# Fitting a three-helix minibinder to a bacterial regulator

The target is a transcriptional regulator from a Bacillota bacterium, possibly one domain of a longer protein.

Target sequence: MKLMLAIVEDDDVPALTEALGAARVGTTKLASTGGFLRQGNTTLLIGVDDSRVEEVMQIIRKVAVRRRLLLPTAAAEGISHLSPPIEVEIGGAIVFTLDVEAFYRI

The binder is a 72-residue minibinder made of three helices.

Starting binder sequence: SAELQREVNALARHGLRKLLSGEMTEREFDDFIGSVKAYAREQGGPREARRLVRAIERFAEAAKAEFRRRNQ

In silico complex, binder last:
Amino acid sequence: MKLMLAIVEDDDVPALTEALGAARVGTTKLASTGGFLRQGNTTLLIGVDDSRVEEVMQIIRKVAVRRRLLLPTAAAEGISHLSPPIEVEIGGAIVFTLDVEAFYRI
Amino acid sequence: SAELQREVNALARHGLRKLLSGEMTEREFDDFIGSVKAYAREQGGPREARRLVRAIERFAEAAKAEFRRRNQ
């Protein structure tokens, strides 16, 4: 058995949780204390069998993929027709995979 | 779409973090939010874009109110 710690952007959490649920993989969300305007990231705890670690990794890679979004300039505001588009990078994940020495259900 | 909603949320939070850290002025934040709204209009159908634009505007208003509160 492995315990996976996945650190992902908050905005990817609903889609990731849904995708893992569809694969019958349970997750636990670690909530941090913080205000409305804090925490760009969420940590998920994922307990999986050794044989399913790669499957879960592929789901995380697909949903939490690092990507660049190109935003149009606000041309309708008359700022500039030649302003370069704004590039914003979102997504990505950090994943730790840990061996579980013992698991008990009481 | 669910993907467009995620992208818009992430973009809005990006702008908010920069506003609160001082990397953007309020004017720069407004300009950035304008670009996020334009993105939603480009990527979404008319109904989805209208809904997202309204949500982005509400978010931006709340963000500026919080920014001003922190700076007294």
């Amino acid at each position: 058995m492995k315990l996976m710690l996945a650190i992902v952007e908050d905005d990817d959490v609903p889609a990731l949780t849904e995708a893992l649920g569809a694969a019958r993989v349970g997750t636990t969300k670690l909530a941090s204390t913080g205000g409305f305007l804090r925490q760009g990231n969420t940590t998920l705890l994922i307990g999986v069998d050794d044989s399913r670690v790669e499957e879960v990794m592929q789901i995380i890679r697909k949903v939490a993929v690092r990507r660049r979004l190109l935003l149009p300039t606000a041309a309708a505001e008359g700022i500039s027709h030649l302003s370069p588009p704004i590039e914003v990078e979102i997504g990505g994940a950090i994943v730790f995979t840990l061996d579980v020495e013992a698991f008990y259900r009481i | 779409s669910a993907e467009l909603q995620r992208e818009v949320n992430a973009l809005a939070r990006h702008g908010l973090r920069k506003l609160l850290s001082g990397e953007m002025t309020e004017r720069e934040f407004d300009d950035f939010i304008g670009s996020v709204k334009a993105y939603a209009r480009e990527q979404g159908g008319p109904r989805e874009a209208r809904r997202l634009v309204r949500a982005i505007e509400r978010f931006a208003e709340a963000a500026k109110a919080e920014f001003r509160r922190r700076n007294q």

The site on the target mixes two kinds of surface. Its center is greasy: strand residues L69, L70, L71, I86, V88 and I90, with V63 nearby. Around that lie helix residues D11 and D12, which are acidic, the basic strand residue R67, and two loops, G35 to Q39 and P72 to A74.

In the starting model, the binder's helix 1 runs across the strands, with L11 on target L69, L71 and V88, and R13 paired with target D11. Helix 2 brings F32, S35 and Y39 to the strands and the P72 loop. Helix 3 reaches target L37 through E66.

All structures and outcomes here come from a prediction model's view of the interface; nothing was measured in a lab. Each step makes two swaps to the parent, the best design so far, so credit or blame is usually shared.

## Step 1: R6F and L11I

Both swaps sit on helix 1. R6 rested against target A15, uncomfortably near the like-charged R67, while L11 covered target L69, L71 and V88. The complex between the target and the R6F, L11I variant was predicted to bind far less tightly than the parent, which stayed in place. Neither new side chain could be placed with confidence, so the contacts explain little. One plausible factor is the loss of R6's positive charge close to the target's acidic D11 and D12.

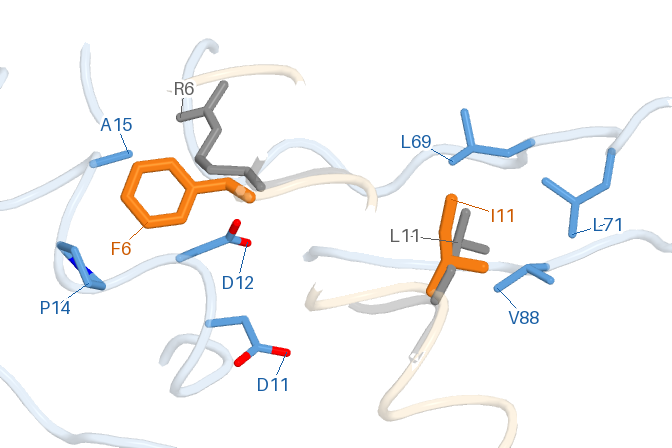
Close-up of R6F and L11I near target D11, D12, A15, L69, L71 and V88, with old side chains gray, new ones orange and target residues blue. Only one of the repeated predictions is pictured each time, with dashes for its possible hydrogen bonds; the text goes by what most predictions agree on, which may be fewer bonds.

## Step 2: L11F and G34F

L11 again covered target L69, L71 and V88. On helix 2, G34 made only slight contact with target E77. The L11F, G34F variant was predicted to bind the target better, and it became the new parent. F11 kept all of L11's contacts and added L70, while F34 settled against target A74, A75 and A76. Two small contacts, A10 with I90 and F32 with V88, dropped out. The likely reason is that the larger aromatic rings cover more nonpolar surface, though the two swaps can't be separated here.

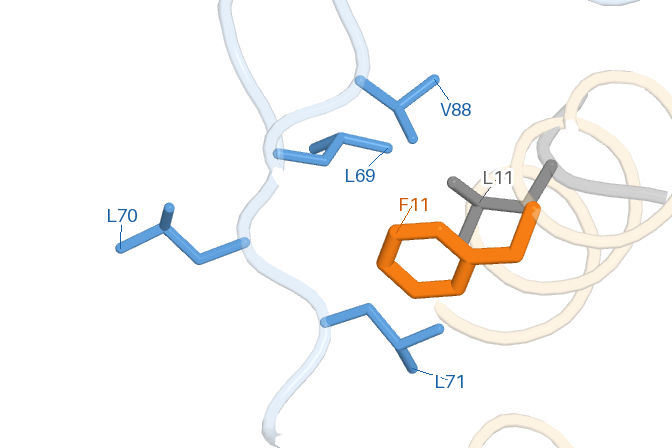
Close-up of L11F against target L69, L70, L71 and V88.

## Step 3: A10I and R13L

On helix 1, A10 only grazed target D11, L69, V88 and I90. R13 did much more: a salt bridge with D11, hydrogen bonds to the backbone of G35 and R38, and packing on Q39. For the A10I, R13L variant, the computed binding affinity declined sharply, and the parent was kept. I10 did press more firmly on D11, L69 and I90, but L13 retained only Q39. Leucine has no charge to offer D11, which probably accounts for part of the loss.

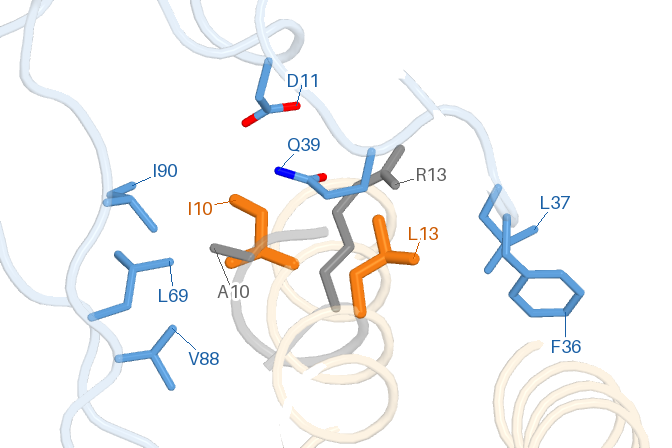
Close-up of A10I and R13L near target D11, L37, Q39, L69 and I90.

## Step 4: R13L and H14M

R13L returned with a different partner. R13 still held target D11 and the G35 and R38 backbone, and its neighbor H14 lay against target V88. With R13L and H14M, the modelled binder held the target much less firmly, so the parent stood. Neither new side chain had a reliable position. Giving up R13's charge opposite D11 is again a likely cost; what H14M contributed is unclear.

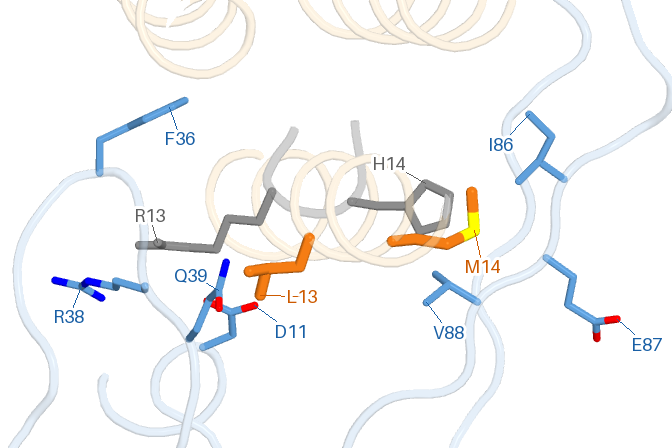
Close-up of R13L and H14M near target D11, R38, Q39, I86 and V88.

## Step 5: A10W and F34V

A10 made its light contacts with target D11, L69, V88 and I90, and F34 covered A74, A75 and A76. Applied to the parent, A10W and F34V were predicted to disfavor binding strongly, and neither was carried forward. W10 packed on target D11, L69 and I90 and hydrogen-bonded to target E9, but the binder's R6 lost its salt bridge with target D12. V34 kept only A74. The indole is very large for a spot that held alanine, and it may have disturbed its surroundings.

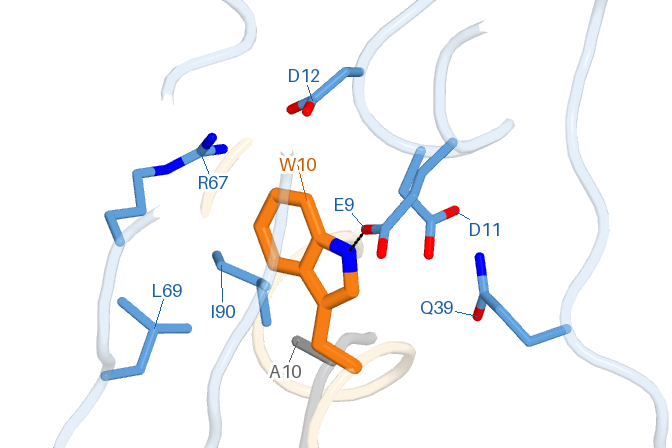
Close-up of A10W near target E9, D11, D12, L69 and I90.

## Step 6: V36M and A62V

V36, on helix 2, only brushed target L71. A62, on helix 3, sat against target F36. If the binder undergoes V36M and A62V, its complex with the target is predicted to form far less readily, so the parent was unchanged. Neither new side chain was placed confidently, and the contacts don't explain the size of the drop. Possibly the space beside F36 has little room for anything larger than alanine.

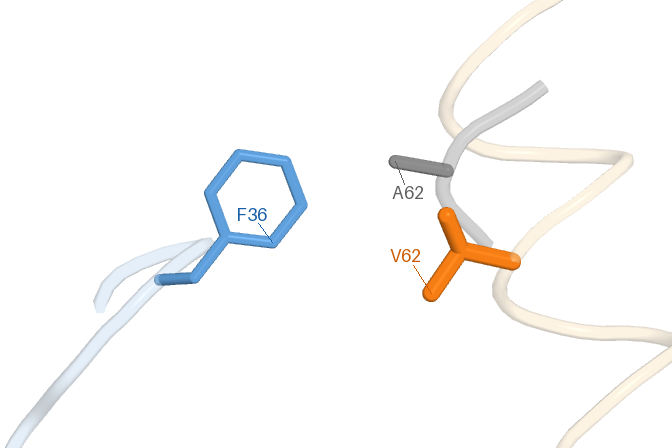
Close-up of A62V beside target F36.

## Step 7: S35R and V36A

S35, on helix 2, packed on target L71 and hydrogen-bonded to the backbone of A74. V36 still touched L71 lightly. The complex between the target and the S35R, V36A variant was predicted to be much weaker than the parent's, and the parent remained. R35 actually gained contacts, with hydrogen bonds to the backbone of L71, P72 and P84 and packing on L71 and I86, while A36 touched L71 as lightly as before. More contacts did not help, perhaps because a charged side chain is costly to bury among nonpolar residues.

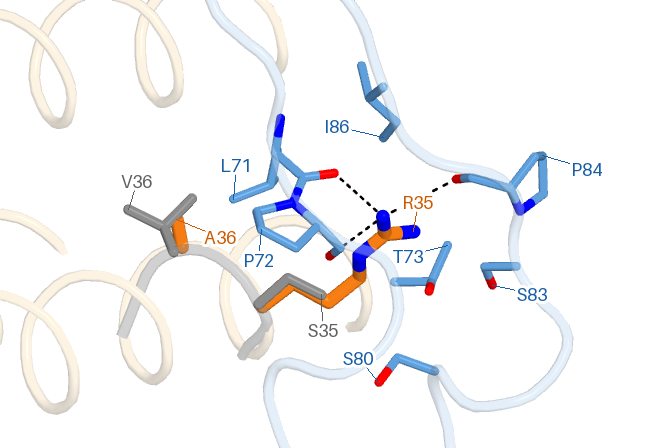
Close-up of S35R and V36A near target L71, P72, P84 and I86.

## Step 8: A10M and Y39F

A10 kept its light touch on target D11, L69, V88 and I90, while Y39, on helix 2, packed on L71 and P72. The A10M, Y39F variant was predicted to bind the target far worse, and the parent held its place. M10 packed more fully on D11, L69 and I90, and F39 preserved both of Y39's contacts, but the binder's E7 came away from L69. The swaps can't be separated, though extra bulk at position 10 may have shifted its neighbors.

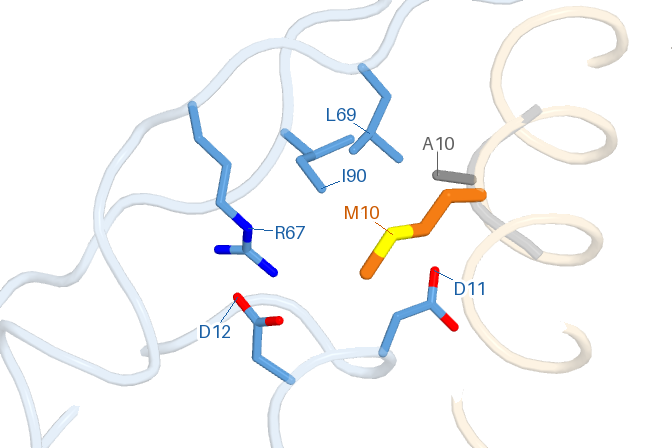
Close-up of A10M near target D11, L69 and I90.

## Step 9: S35V and E66I

S35 had its packing on target L71 and its hydrogen bond to the A74 backbone. E66, on helix 3, lightly touched L37. For the S35V, E66I variant, the predicted binding affinity declined, and the parent was retained. V35 packed on L71 and A76, and I66 sat more firmly on L37. New contacts also formed from the binder's E28 to target H81 and from D31 to I79, while F34 left A74. Valine cannot make serine's hydrogen bond, a likely part of the cost.

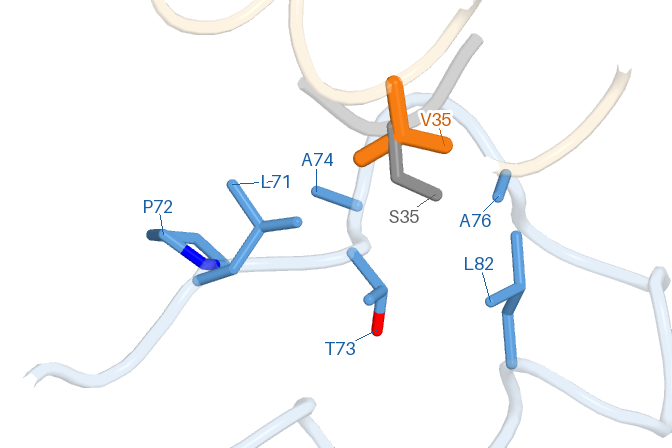
Close-up of S35V near target L71, A74 and A76.

## Step 10: H14R and L16K

Both positions are on helix 1, where H14 lay on target V88 and L16 on target L37. With H14R and L16K, the binder was predicted to hold the target far less firmly, and the parent carried on. The model gave no trustworthy placement for either new side chain. Both swaps put a long, positively charged chain where the target offers a nonpolar residue, a poor chemical match.

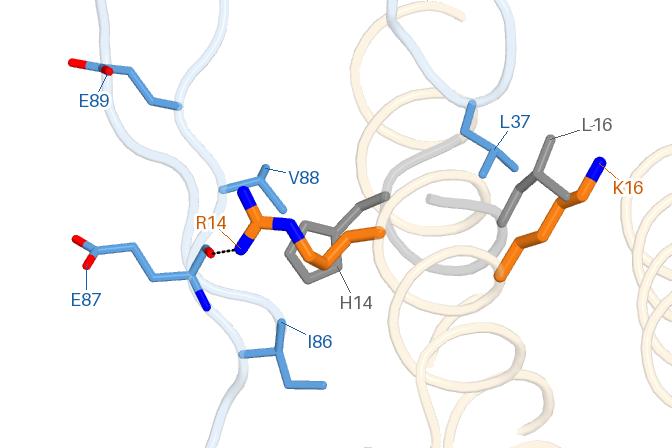
Close-up of H14R and L16K near target L37, I86 and V88.

## Step 11: L16Y and E66D

L16 packed on target L37, and E66 touched that same residue lightly from helix 3. Applied to the parent, L16Y and E66D were predicted to favor binding, and the pair became the new parent. Y16 and D66 both packed on L37, and the binder's R13 now leaned on L37 and R38 as well. Tyrosine's broad ring probably suits the exposed leucine, but E66D may have contributed too.

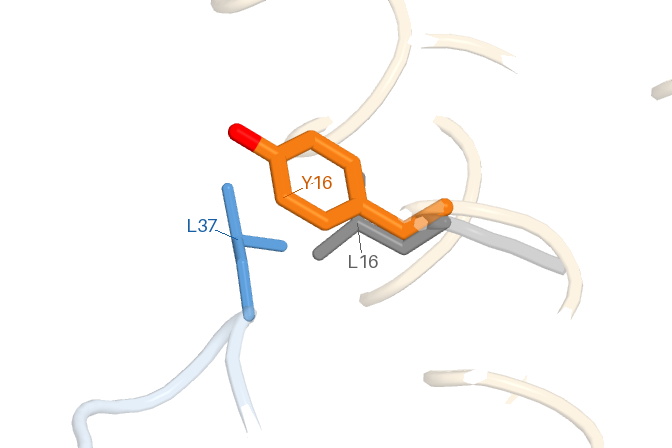
Close-up of L16Y against target L37.

## Step 12: H14Q and A62D

H14 packed on target V88, and A62 on target F36. If the binder undergoes H14Q and A62D, its complex with the target is expected to form far less readily, so the parent was not replaced. Q14 and D62 kept those contacts, and K18, M24 and F34 of the binder even gained some, on I86, I86 and I79. R13 lost its hydrogen bond to the G35 backbone. Contacts alone don't explain so large a drop; an acid against the F36 ring is one suspect.

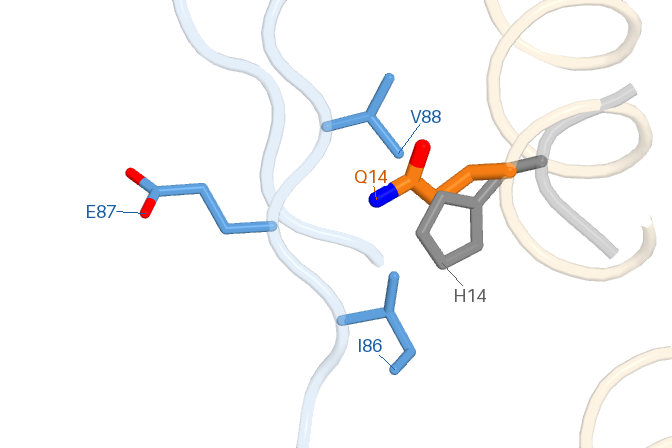
Close-up of H14Q near target I86 and V88.

## Step 13: R6Y and F34E

In this parent, R6 formed salt bridges with target E9, D11 and D12 and packed on D11 and I90, though still near R67. F34 covered A74 and A76. The complex between the target and the R6Y, F34E variant was predicted to be far less tight than the parent's, which survived. Y6 packed on D11, D12 and I90 and hydrogen-bonded to D12 and R67, while E34 barely reached A74. Tyrosine's hydrogen bonds probably don't replace a full positive charge amid three acids.

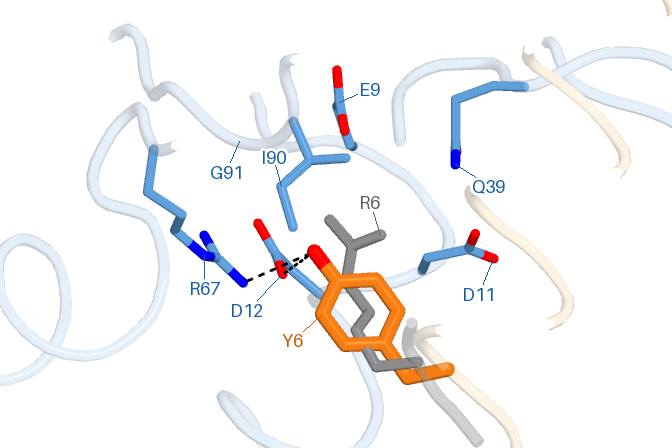
Close-up of R6Y near target E9, D11, D12, R67 and I90.

## Step 14: F11Y and S35K

F11 covered target L69, L70, L71 and V88, and S35 held L71 and the A74 backbone. The F11Y, S35K variant was predicted to bind the target worse, leaving the parent in place. Y11 kept every contact and added a hydrogen bond to the L70 backbone. K35 gave up both of serine's contacts for packing on T73 and a salt bridge with E77, and F34 left A74. Since little was lost at position 11, the lysine looks the likelier problem, but that isn't proven.

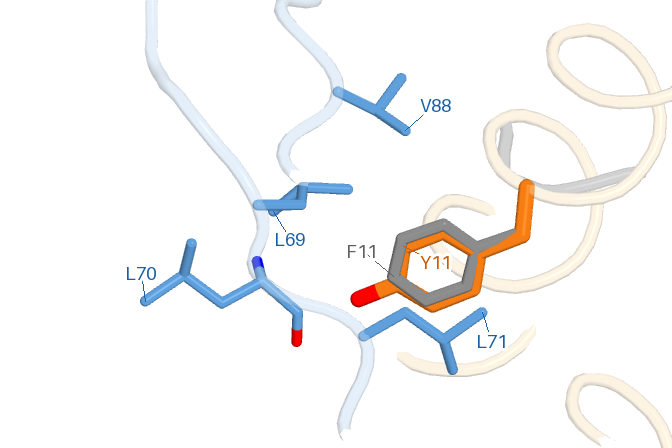
Close-up of F11Y against target L69, L70, L71 and V88.

## Step 15: R13K and F32V

R13 bridged to target D11, hydrogen-bonded to the G35 backbone and packed on L37, R38 and Q39. F32, on helix 2, packed on L71 and I86. For the R13K, F32V variant, the predicted binding affinity held steady, and with no gain the parent was kept. K13 preserved the salt bridge and the packing but not the backbone hydrogen bond, and V32 kept only I86. Keeping the positive charge opposite D11 probably matters here.

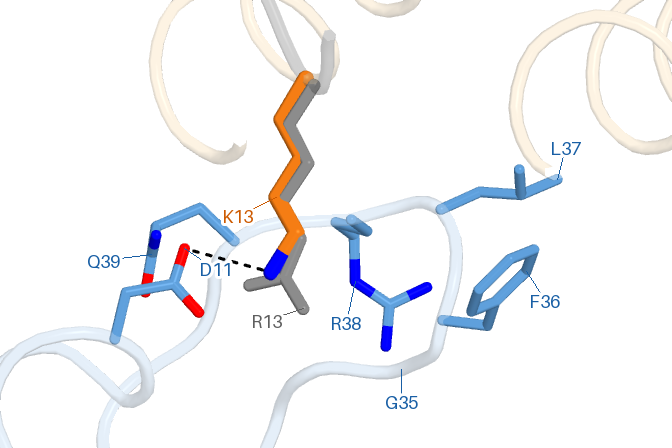
Close-up of R13K near target D11, G35, L37, R38 and Q39.

## Step 16: R13E and F34H

R13 made the same contacts with target D11, the G35 backbone and the loop, and F34 packed on A74 and A76. With R13E and F34H, the binder was predicted to hold the target less firmly, and the parent stayed. E13 packed on R38 and Q39 and hydrogen-bonded to the Q39 backbone, but the D11 bridge was gone. H34 only skimmed A74 and A75, and helix 3 lost contacts with F36 and L37. A negative charge near D11 should repel it.

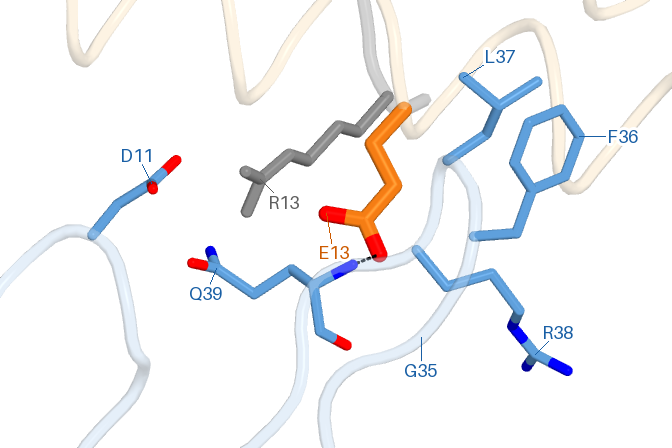
Close-up of R13E near target D11, G35, R38 and Q39.

## Step 17: R6M and F34L

R6 had its salt bridges to target E9, D11 and D12, and F34 its packing on A74 and A76. Applied to the parent, R6M and F34L were predicted to disfavor binding, and the parent was kept. M6 still packed on D11 and I90, but without any salt bridge, and L34 touched A74 only lightly. Methionine can fill the space, but it cannot answer the acids' charge.

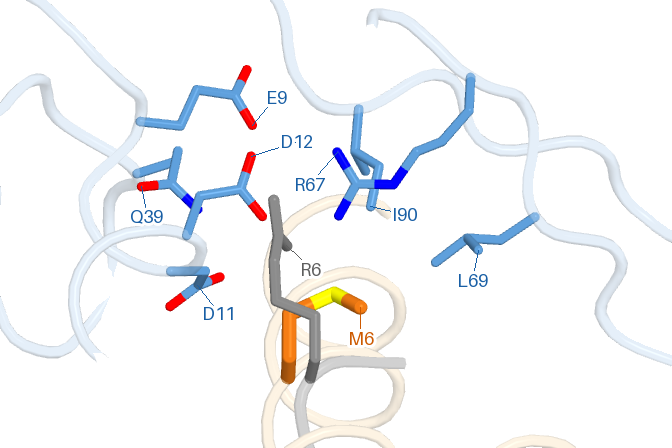
Close-up of R6M near target E9, D11, D12 and I90.

## Step 18: F34V and F59Y

F34 packed on target A74 and A76, and F59, on helix 3, on F36 and L37. If the binder undergoes F34V and F59Y, its complex with the target is predicted to form more readily, and the variant became the new parent. Y59 kept both contacts and added a hydrogen bond to the L37 backbone, as did R13, while Y16 reached R38. V34 touched A74 only lightly. The gain plausibly comes from tyrosine's added hydroxyl, though F34V came with it.

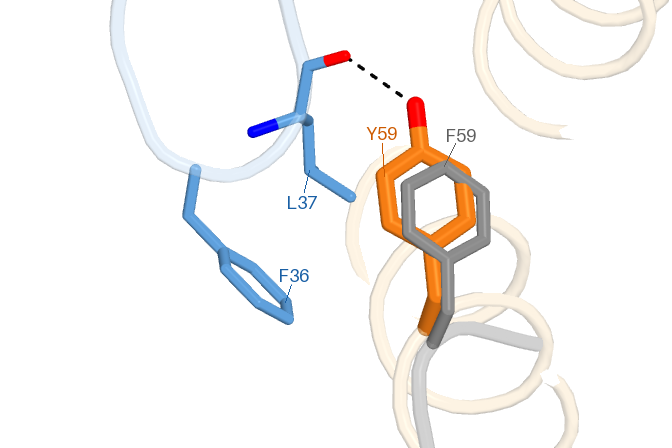
Close-up of F59Y near target F36 and L37.

This last variant is the best design overall, and its predicted binding is far stronger than the starting design's. Whether it binds in reality is unknown.

Final binder sequence: SAELQREVNAFARHGYRKLLSGEMTEREFDDFIVSVKAYAREQGGPREARRLVRAIERYAEAAKADFRRRNQ

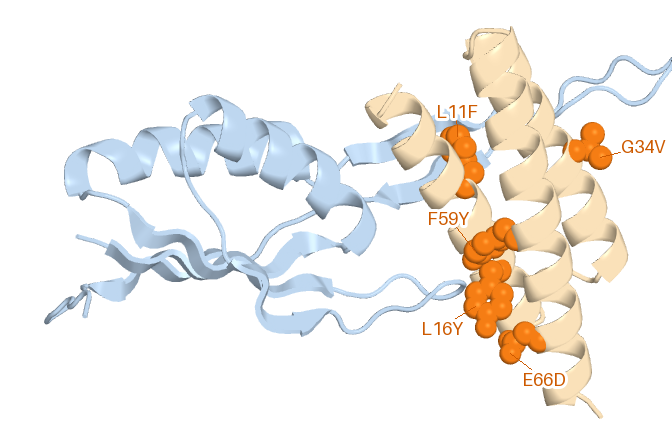
The whole final complex, with the target in pale blue, the binder in pale orange, and the side chains that differ from the start as orange spheres.

## What this target wants from a binder

The predictions favor a large aromatic side chain at position 11, over the target's L69, L70, L71 and V88. Phenylalanine was in a winning pair, isoleucine in a badly losing one, and tyrosine kept the contacts in a pair that lost.

Beside that greasy center, the target's acids call for positive charge. At position 13, leucine and glutamate both appeared in losing pairs, while lysine came through with no predicted change, so arginine or lysine is favored opposite D11. At position 6, phenylalanine, tyrosine and methionine all accompanied losses, which supports keeping arginine near D11 and D12.

Around the target's F36 and L37, the predictions favor tyrosine at positions 16 and 59, with a small alanine at 62. Lysine at 16 and valine or aspartate at 62 came with large losses, though always alongside another swap.

Some positions are best left modest. At 10, isoleucine, methionine and tryptophan all gained contacts in variants that fared far worse, so alanine looks safest. At 35, serine's small side chain and its hydrogen bond to the A74 backbone outlasted arginine, lysine and valine. Histidine at 14 outlasted methionine, arginine and glutamine, for reasons the contacts don't show.

Position 34 is less settled: phenylalanine and valine each appeared in both winning and losing pairs. The broader caution is that added contacts did not reliably mean better predicted binding. What the predictions favor is matching the chemistry: aromatic rings on the leucines, positive charge by the acids, and little bulk where the fit is already close.